The target is a DUF7344 domain-containing protein from Halorussus.

Target sequence: MQNTTHSHTPTEQSLDTIFELVRNPRRRYAISVLSDRESPLSVSELAAAVARRTEDPDLDRPPATPDEVAGSLHHVHLPKMADANVVAYDAETGEVSLARADAVAPFVEAADDFQ

Starting nanobody, numbered sequentially along the chain: QVQLQESGGGLVQAGGSLRLSCAASGRTSGIILMGWYRQAPGKERELVATIFHNGRTNYADSVRGRFTIARDNAKNTVYLQMNSLNPEDTAVYYCNAFQFNRDTGDFYKYWGQGTQVTVSS

Modelled complex:
Amino acid sequence: MQNTTHSHTPTEQSLDTIFELVRNPRRRYAISVLSDRESPLSVSELAAAVARRTEDPDLDRPPATPDEVAGSLHHVHLPKMADANVVAYDAETGEVSLARADAVAPFVEAADDFQ
Amino acid sequence: QVQLQESGGGLVQAGGSLRLSCAASGRTSGIILMGWYRQAPGKERELVATIFHNGRTNYADSVRGRFTIARDNAKNTVYLQMNSLNPEDTAVYYCNAFQFNRDTGDFYKYWGQGTQVTVSS
């Protein structure tokens, strides 16, 4: 196995970038869904799964719909995650896959373990 | 509300060893990652090593094989064993922790105040 040096060794900026990405719940849930399922997923499949994970039955307001989640994924979150090379997002096909699973999964797993 | 206290820095001859410690105290529930960074004069701070709560480790290439990060299961304390030190390892070493707070649903980052490591030739 070739030892990985540059693409797999974290830097302070790389960890800070991942940290900021995972602070947003929709990005965390999106990464978790992509980790749990075979990629790629469509944006609409991803949005539906994320919307289910963000439901809170105790709240007095309606939860975000899959269409609202898909809009925020397409316009905001997927571009941010793609710029950081966390996902690969093909806007023409609407397909999303996880690109840096080994760098981000420990953050998401740790948050899930403590919830 | 996590406080990090480093110890173990000092002056050592090239080829020597030092062991740094970082104890986390306060509301330490939810610490997911602890690690060490270093900053030499005139350089940007750089990551040295990290360890996740599940034991997974990562190392900078410049220290791989020479430094070992480990944690004490009972104490939220991490150690950095530094062997085969050379003058390029001279820096202030900072402990860092990332925490997920279940009550707020957010991540928090904490830094220690740093400990000086000086490697003389």

Every structure and binding outcome described here is a computational prediction, not a measurement.

Is complex formation predicted to be favoured or disfavoured by mutating the starting nanobody's Phe107 to Leu?

Prediction: Disfavoured. In CDR3, the binder's Phe107 lies against target Phe19, Val22, Arg23, Arg28 and Ala111. With leucine, the model finds no reliable way to dock the nanobody. Leucine is hydrophobic but smaller, and may fit this patch poorly in the starting design, which remains the current lead.

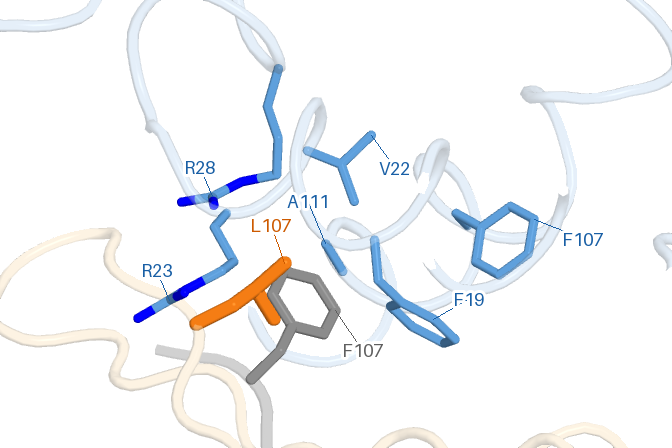
Binder Phe107 to Leu near target Phe19, Val22, Arg23 and Arg28, with the old side chain gray, the new one orange and target residues blue. Only one of the repeated predictions is pictured each time, with dashes for its possible hydrogen bonds; the text counts only contacts that most of the models share.

What is the expected affinity change for the candidate with binder Phe98 to Ile?

Prediction: An increase. This CDR3 phenylalanine touches target Phe19 and Phe107, whereas isoleucine keeps only Phe19. Elsewhere, binder Phe52 gains target Ala110, while binder Tyr37 and Arg45 lose target Glu12, including the arginine's salt bridge. These contacts do not readily explain the gain, though a smaller side chain may let the surfaces settle together more comfortably. The candidate becomes the current lead.

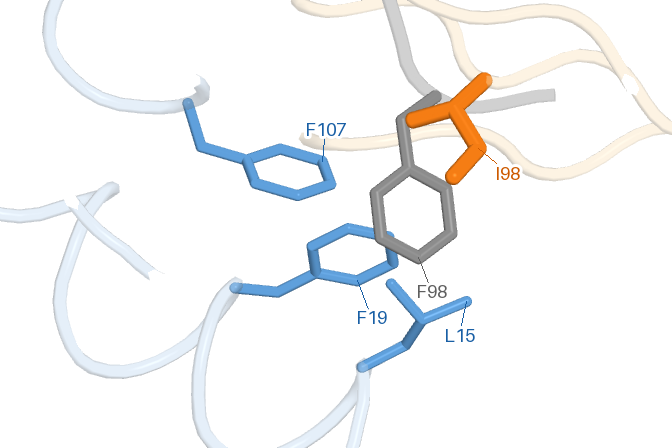
Binder Phe98 to Ile, with target Leu15, Phe19 and Phe107.

How is binder Leu33 to Glu expected to change binding?

Prediction: It leaves binding about as it is. Leu33, in CDR1, rests on target Phe107, which glutamate only grazes. The nanobody shifts, bringing its Ile98 onto that ring and its Phe52 away from target Ala110. The new Ile98 contact may make up for the lost packing. The current lead keeps Leu33.

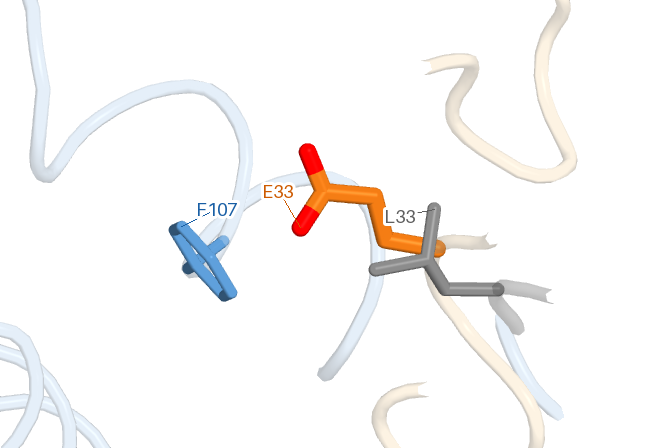
Binder Leu33 to Glu beside target Phe107.

Which label fits the predicted effect of binder Phe100 to Ser: beneficial, detrimental or neutral?

Prediction: Detrimental, and strongly so. The CDR3 ring sits against target Ala111, and the serine candidate has no dependable docked structure. A short polar side chain probably cannot replace the broad nonpolar surface that covers the alanine. Phe100 stays.

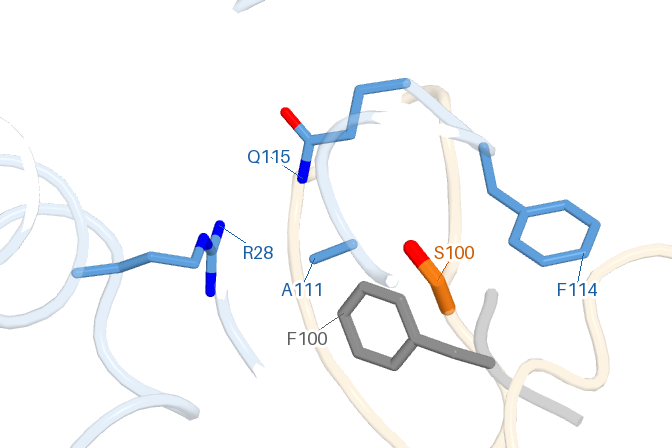
Binder Phe100 to Ser among target Arg28, Ala111, Phe114 and Gln115.

How does the candidate with binder Leu33 to Trp compare with the current lead in predicted affinity?

Prediction: It falls short. Leucine's contact with target Phe107 gives way to a complex that cannot be modelled with confidence. Since glutamate is tolerated here, the likely difficulty is the bulk of tryptophan's double ring. The mutation is dropped.

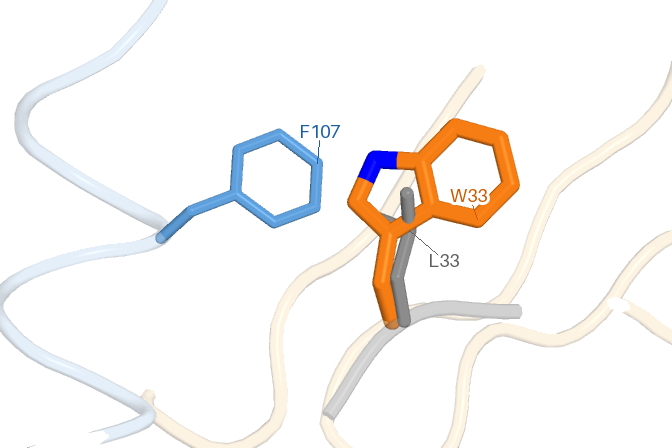
Binder Leu33 to Trp beside target Phe107.

Into which predicted bin does the pairing of binder Ile32 to Trp and Arg102 to Asn go: stronger binder, weaker binder or no change?

Prediction: Weaker binder, by a wide margin. Ile32 in CDR1 nestles against target Ala110 and Phe114. Arg102 in CDR3 forms a salt bridge with target Asp112, while lying near the like charge of target Arg28. The candidate has no convincing placement on the target. Tryptophan may crowd the helix, and asparagine cannot form a salt bridge, but their effects cannot be separated. Neither is kept.

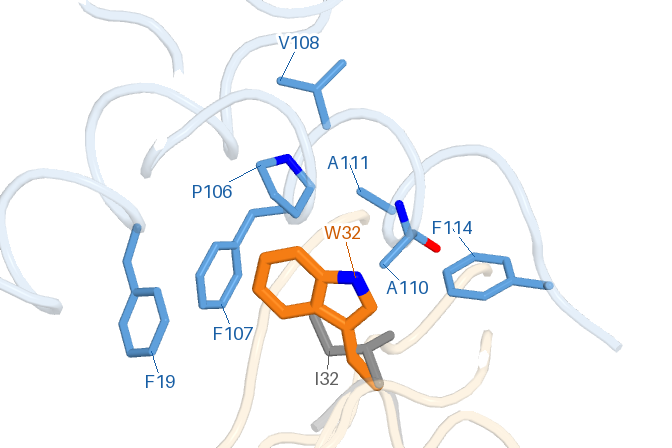
Binder Ile32 to Trp near target Phe107, Ala110, Ala111 and Phe114, with the two designs superimposed.

Does the model favour or disfavour complex formation after binder Phe52 to Leu?

Prediction: It disfavours it heavily. Phe52, in CDR2, spans target Pro106, Phe107 and Ala110, and with leucine the docking becomes uncertain. Leucine's forked shape may suit this stretch of helix poorly, so being hydrophobic appears not to be enough. The current lead is unchanged.

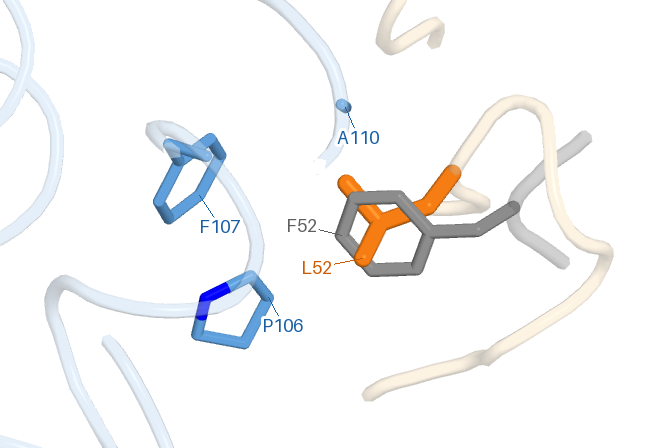
Binder Phe52 to Leu, with target Pro106, Phe107 and Ala110.

What affinity change is expected when binder Gly30 to Ser accompanies Phe52 to Leu?

Prediction: A large decrease. In the current lead, Gly30 of CDR1 only brushes target Phe114, while Phe52 covers target Pro106, Phe107 and Ala110. Again no trustworthy complex emerges. Leu52 alone is enough to produce such a loss, so all this shows about serine is that it offers no rescue. Both mutations are set aside.

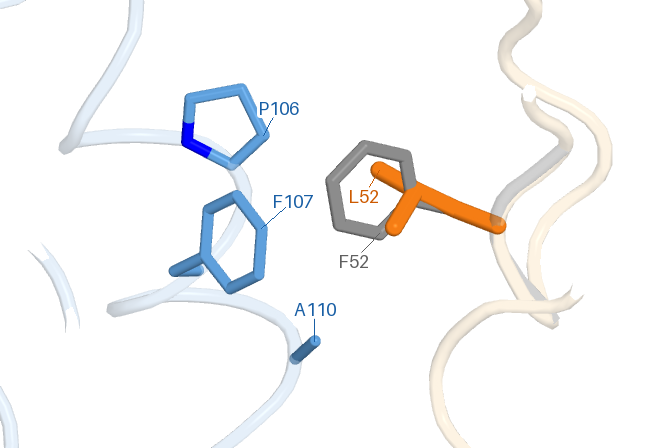
Binder Phe52 to Leu near target Pro106, Phe107 and Ala110, with the two designs superimposed.

Briefly, what are binder Leu33 to Ile and Phe107 to Leu together predicted to do to binding?

Prediction: They erode it. Ile33 still meets target Phe107, and binder Leu107 retains target Phe19, Val22 and Arg23. The nanobody moves, so that its Leu47 reaches target Leu15, its Phe100 reaches target Gln115, and its Gly105 backbone hydrogen-bonds to target Arg28. The salt bridge from binder Asp106 to target Arg23 is lost. These mixed changes do not show which mutation is responsible, and the pair is not adopted.

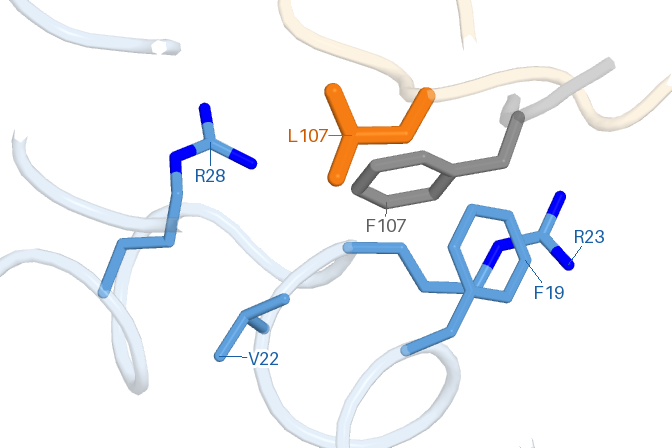
Binder Phe107 to Leu among target Phe19, Val22, Arg23 and Arg28.

Is binder Phe107 to Leu alone, made on the current lead with its Ile98, predicted to be beneficial, detrimental or neutral?

Prediction: Beneficial, by a large margin. Leucine keeps target Phe19, Val22 and Arg23, adds target Arg28, and forms a backbone-to-backbone hydrogen bond with Arg23. The nanobody shifts, with the same gains at its Leu47, Phe100 and Gly105 as in the previous candidate and the same lost salt bridge. The smaller side chain may let CDR3 approach closely enough for backbone pairing. This becomes the current lead.

The same mutation is unfavourable beside Phe98, so its benefit appears to depend on Ile98. The previous candidate differs from this one only by Ile33, which marks that residue as costly here, perhaps because it branches so near the backbone.

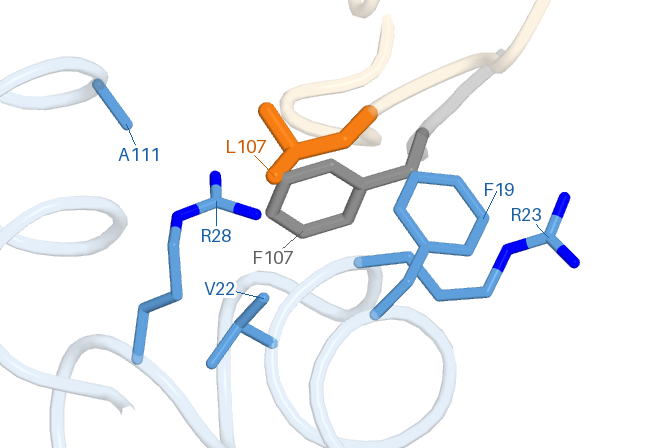
Binder Phe107 to Leu among target Phe19, Val22, Arg23, Arg28 and Ala111, with the two designs superimposed.

How would the candidate with binder Phe100 to Asp measure up to the current lead in computed affinity?

Prediction: It falls far short. The ring now lies across target Ala111, Phe114 and Gln115, and aspartate leaves the model without a reliable binding arrangement. Like serine, it is short and polar, and burying its charge would probably add a further cost. Phe100 is retained.

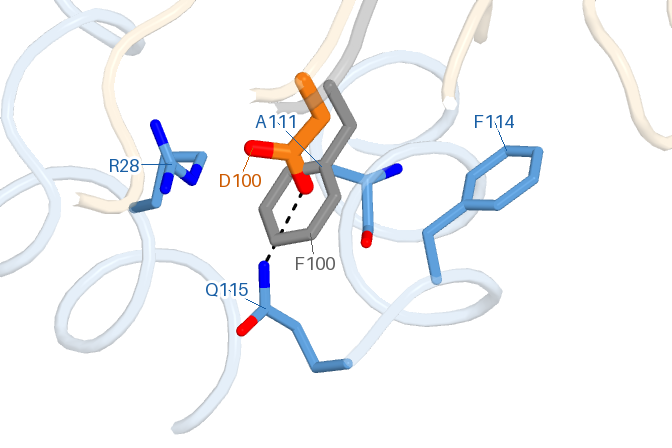
Binder Phe100 to Asp among target Arg28, Ala111, Phe114 and Gln115.

Do the predictions sort binder Gly30 to Ser with Arg102 to Lys under stronger binder, weaker binder or no change?

Prediction: No appreciable change. Serine makes fuller contact with target Phe114 than glycine does. Arg102 touches target Gln115 and hydrogen-bonds to its backbone, whereas lysine lies against Phe114 instead. The positive charge is preserved, and small gains and losses may cancel. The current lead stands.

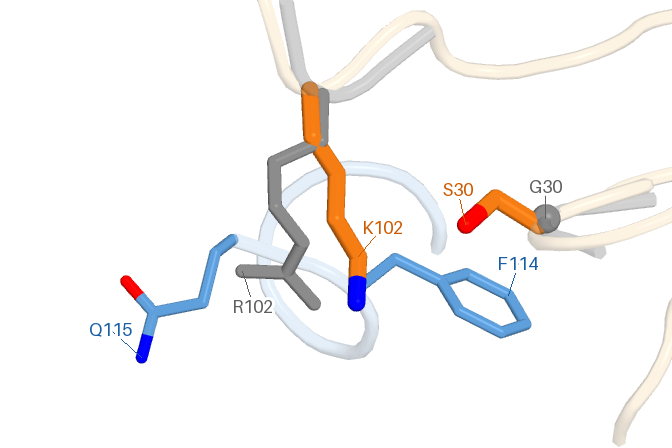
Binder Arg102 to Lys and Gly30 to Ser, with target Phe114 and Gln115.

Is complex formation expected to be favoured or disfavoured by binder Phe52 to Thr together with Asp103 to Gly?

Prediction: Favoured. Threonine gives up target Pro106 and Phe107 and only skims Ala110. In CDR3, Asp103 has no consistent partner, but Gly103 forms a backbone-to-backbone hydrogen bond with target Asp60. Binder Ile32 gains target Ala111, Arg45 gains target Leu15, and Arg56 forms a salt bridge with target Asp113. Meanwhile, binder Leu47 leaves Leu15, and His53 loses target Ala110 and its hydrogen bond to Asp113.

Glycine's flexibility and lack of charge may ease the approach to an acidic target loop, though neither mutation is tested alone. Evidently a ring at binder position 52 is dispensable in this setting, despite the result with leucine. Both mutations enter the current lead.

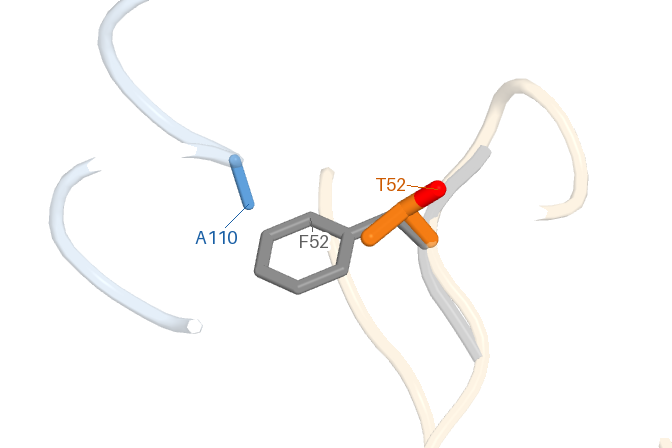
Binder Phe52 to Thr beside target Ala110, with the two designs superimposed.

What change in affinity is expected from binder Asn96 to Lys?

Prediction: A steep decrease. Asn96, at the base of CDR3, makes only glancing contact with target Phe19, yet the lysine candidate cannot be docked with confidence. Lost contact hardly explains this. More plausibly, a long charged side chain fits badly beside a hydrophobic patch. Asn96 stays.

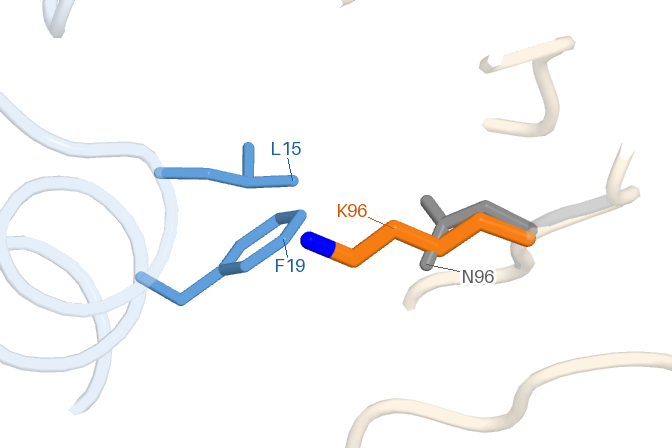
Binder Asn96 to Lys near target Leu15 and Phe19, with the two designs superimposed.

In short, how should binder His53 to Asp affect modelled binding?

Prediction: It erodes binding severely. The CDR2 histidine leans on target Phe114, which aspartate scarcely reaches, and framework Trp111 of the binder also loses target Leu15. Removing the ring probably costs packing, and the new negative charge may be repelled by nearby target Asp113. The current lead keeps His53.

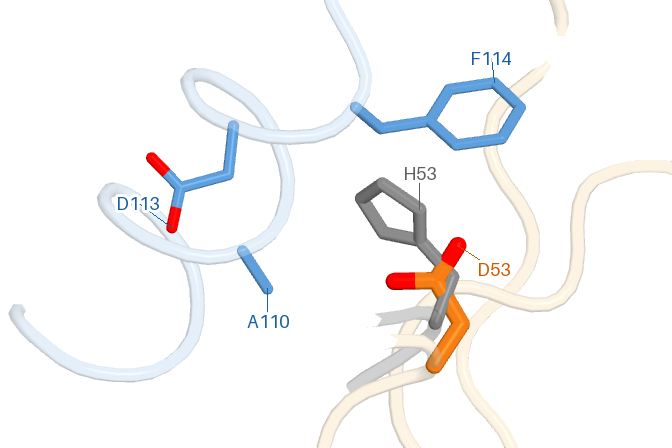
Binder His53 to Asp, with target Ala110, Asp113 and Phe114.

Which predicted label suits binder Phe100 to Tyr combined with Lys109 to Gln: beneficial, detrimental or neutral?

Prediction: Essentially neutral. Tyrosine preserves the contacts with target Phe114 and Gln115 and adds a hydrogen bond to the latter. In CDR3, Gln109 rests on target Phe19 just as lysine does. Keeping a ring at one position and a long side chain at the other seems to maintain the fit, with no clear net gain. Neither mutation is carried forward.

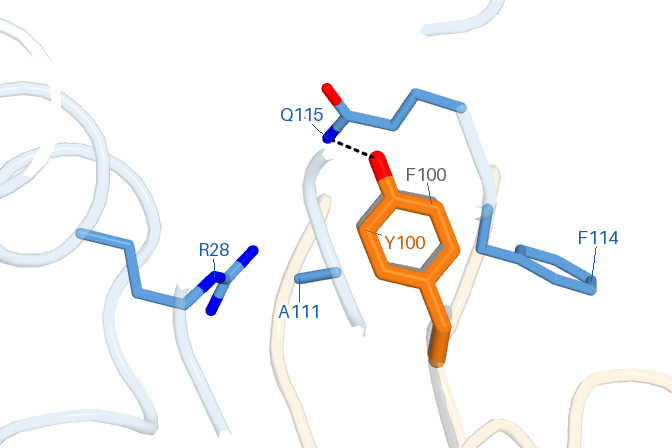
Binder Phe100 to Tyr among target Arg28, Ala111, Phe114 and Gln115.

The best design overall carries Phe52 to Thr, Phe98 to Ile, Asp103 to Gly and Phe107 to Leu. Its interface is modelled with confidence, and it is predicted to bind far better than the starting nanobody.

Final sequence: QVQLQESGGGLVQAGGSLRLSCAASGRTSGIILMGWYRQAPGKERELVATITHNGRTNYADSVRGRFTIARDNAKNTVYLQMNSLNPEDTAVYYCNAIQFNRGTGDLYKYWGQGTQVTVSS

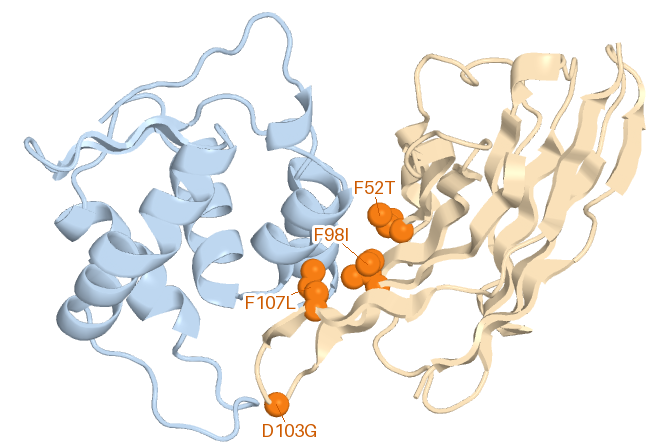
The whole final complex, with the target pale blue, the binder pale orange and side chains that differ from the start shown as orange spheres.

For this target, the predictions favour well-fitted nonpolar cover on two helical surfaces. On one, binder Tyr37, Arg45 and Trp111 meet target Leu15, binder Ile98, Lys109 and Trp111 meet target Phe19, and binder Leu107 meets target Val22 and Arg28. Medium-sized aliphatic side chains do best at binder positions 98 and 107, with the leucine favoured only alongside the isoleucine. On the other surface, binder Ile32 and Leu33 cover target Phe107, Ala110 and Ala111 between them, while His53 and Phe100 rest on target Phe114. Position 100 appears to need an aromatic ring.

Around these patches, the predictions favour CDR3 backbone hydrogen bonds, from binder Gly103 to target Asp60, Gly105 to target Arg28 and Leu107 to target Arg23, with Gly103 supported only in company with Thr52. The final model also pairs complementary charges: binder Arg56 with target Asp113, Arg102 with target Asp58, and Asp106 once more with target Arg23. In the binder, the predictions argue against serine or aspartate at 100, aspartate at 53, lysine at 96, leucine at 52, tryptophan or isoleucine at 33, and the combination of Trp32 with Asn102.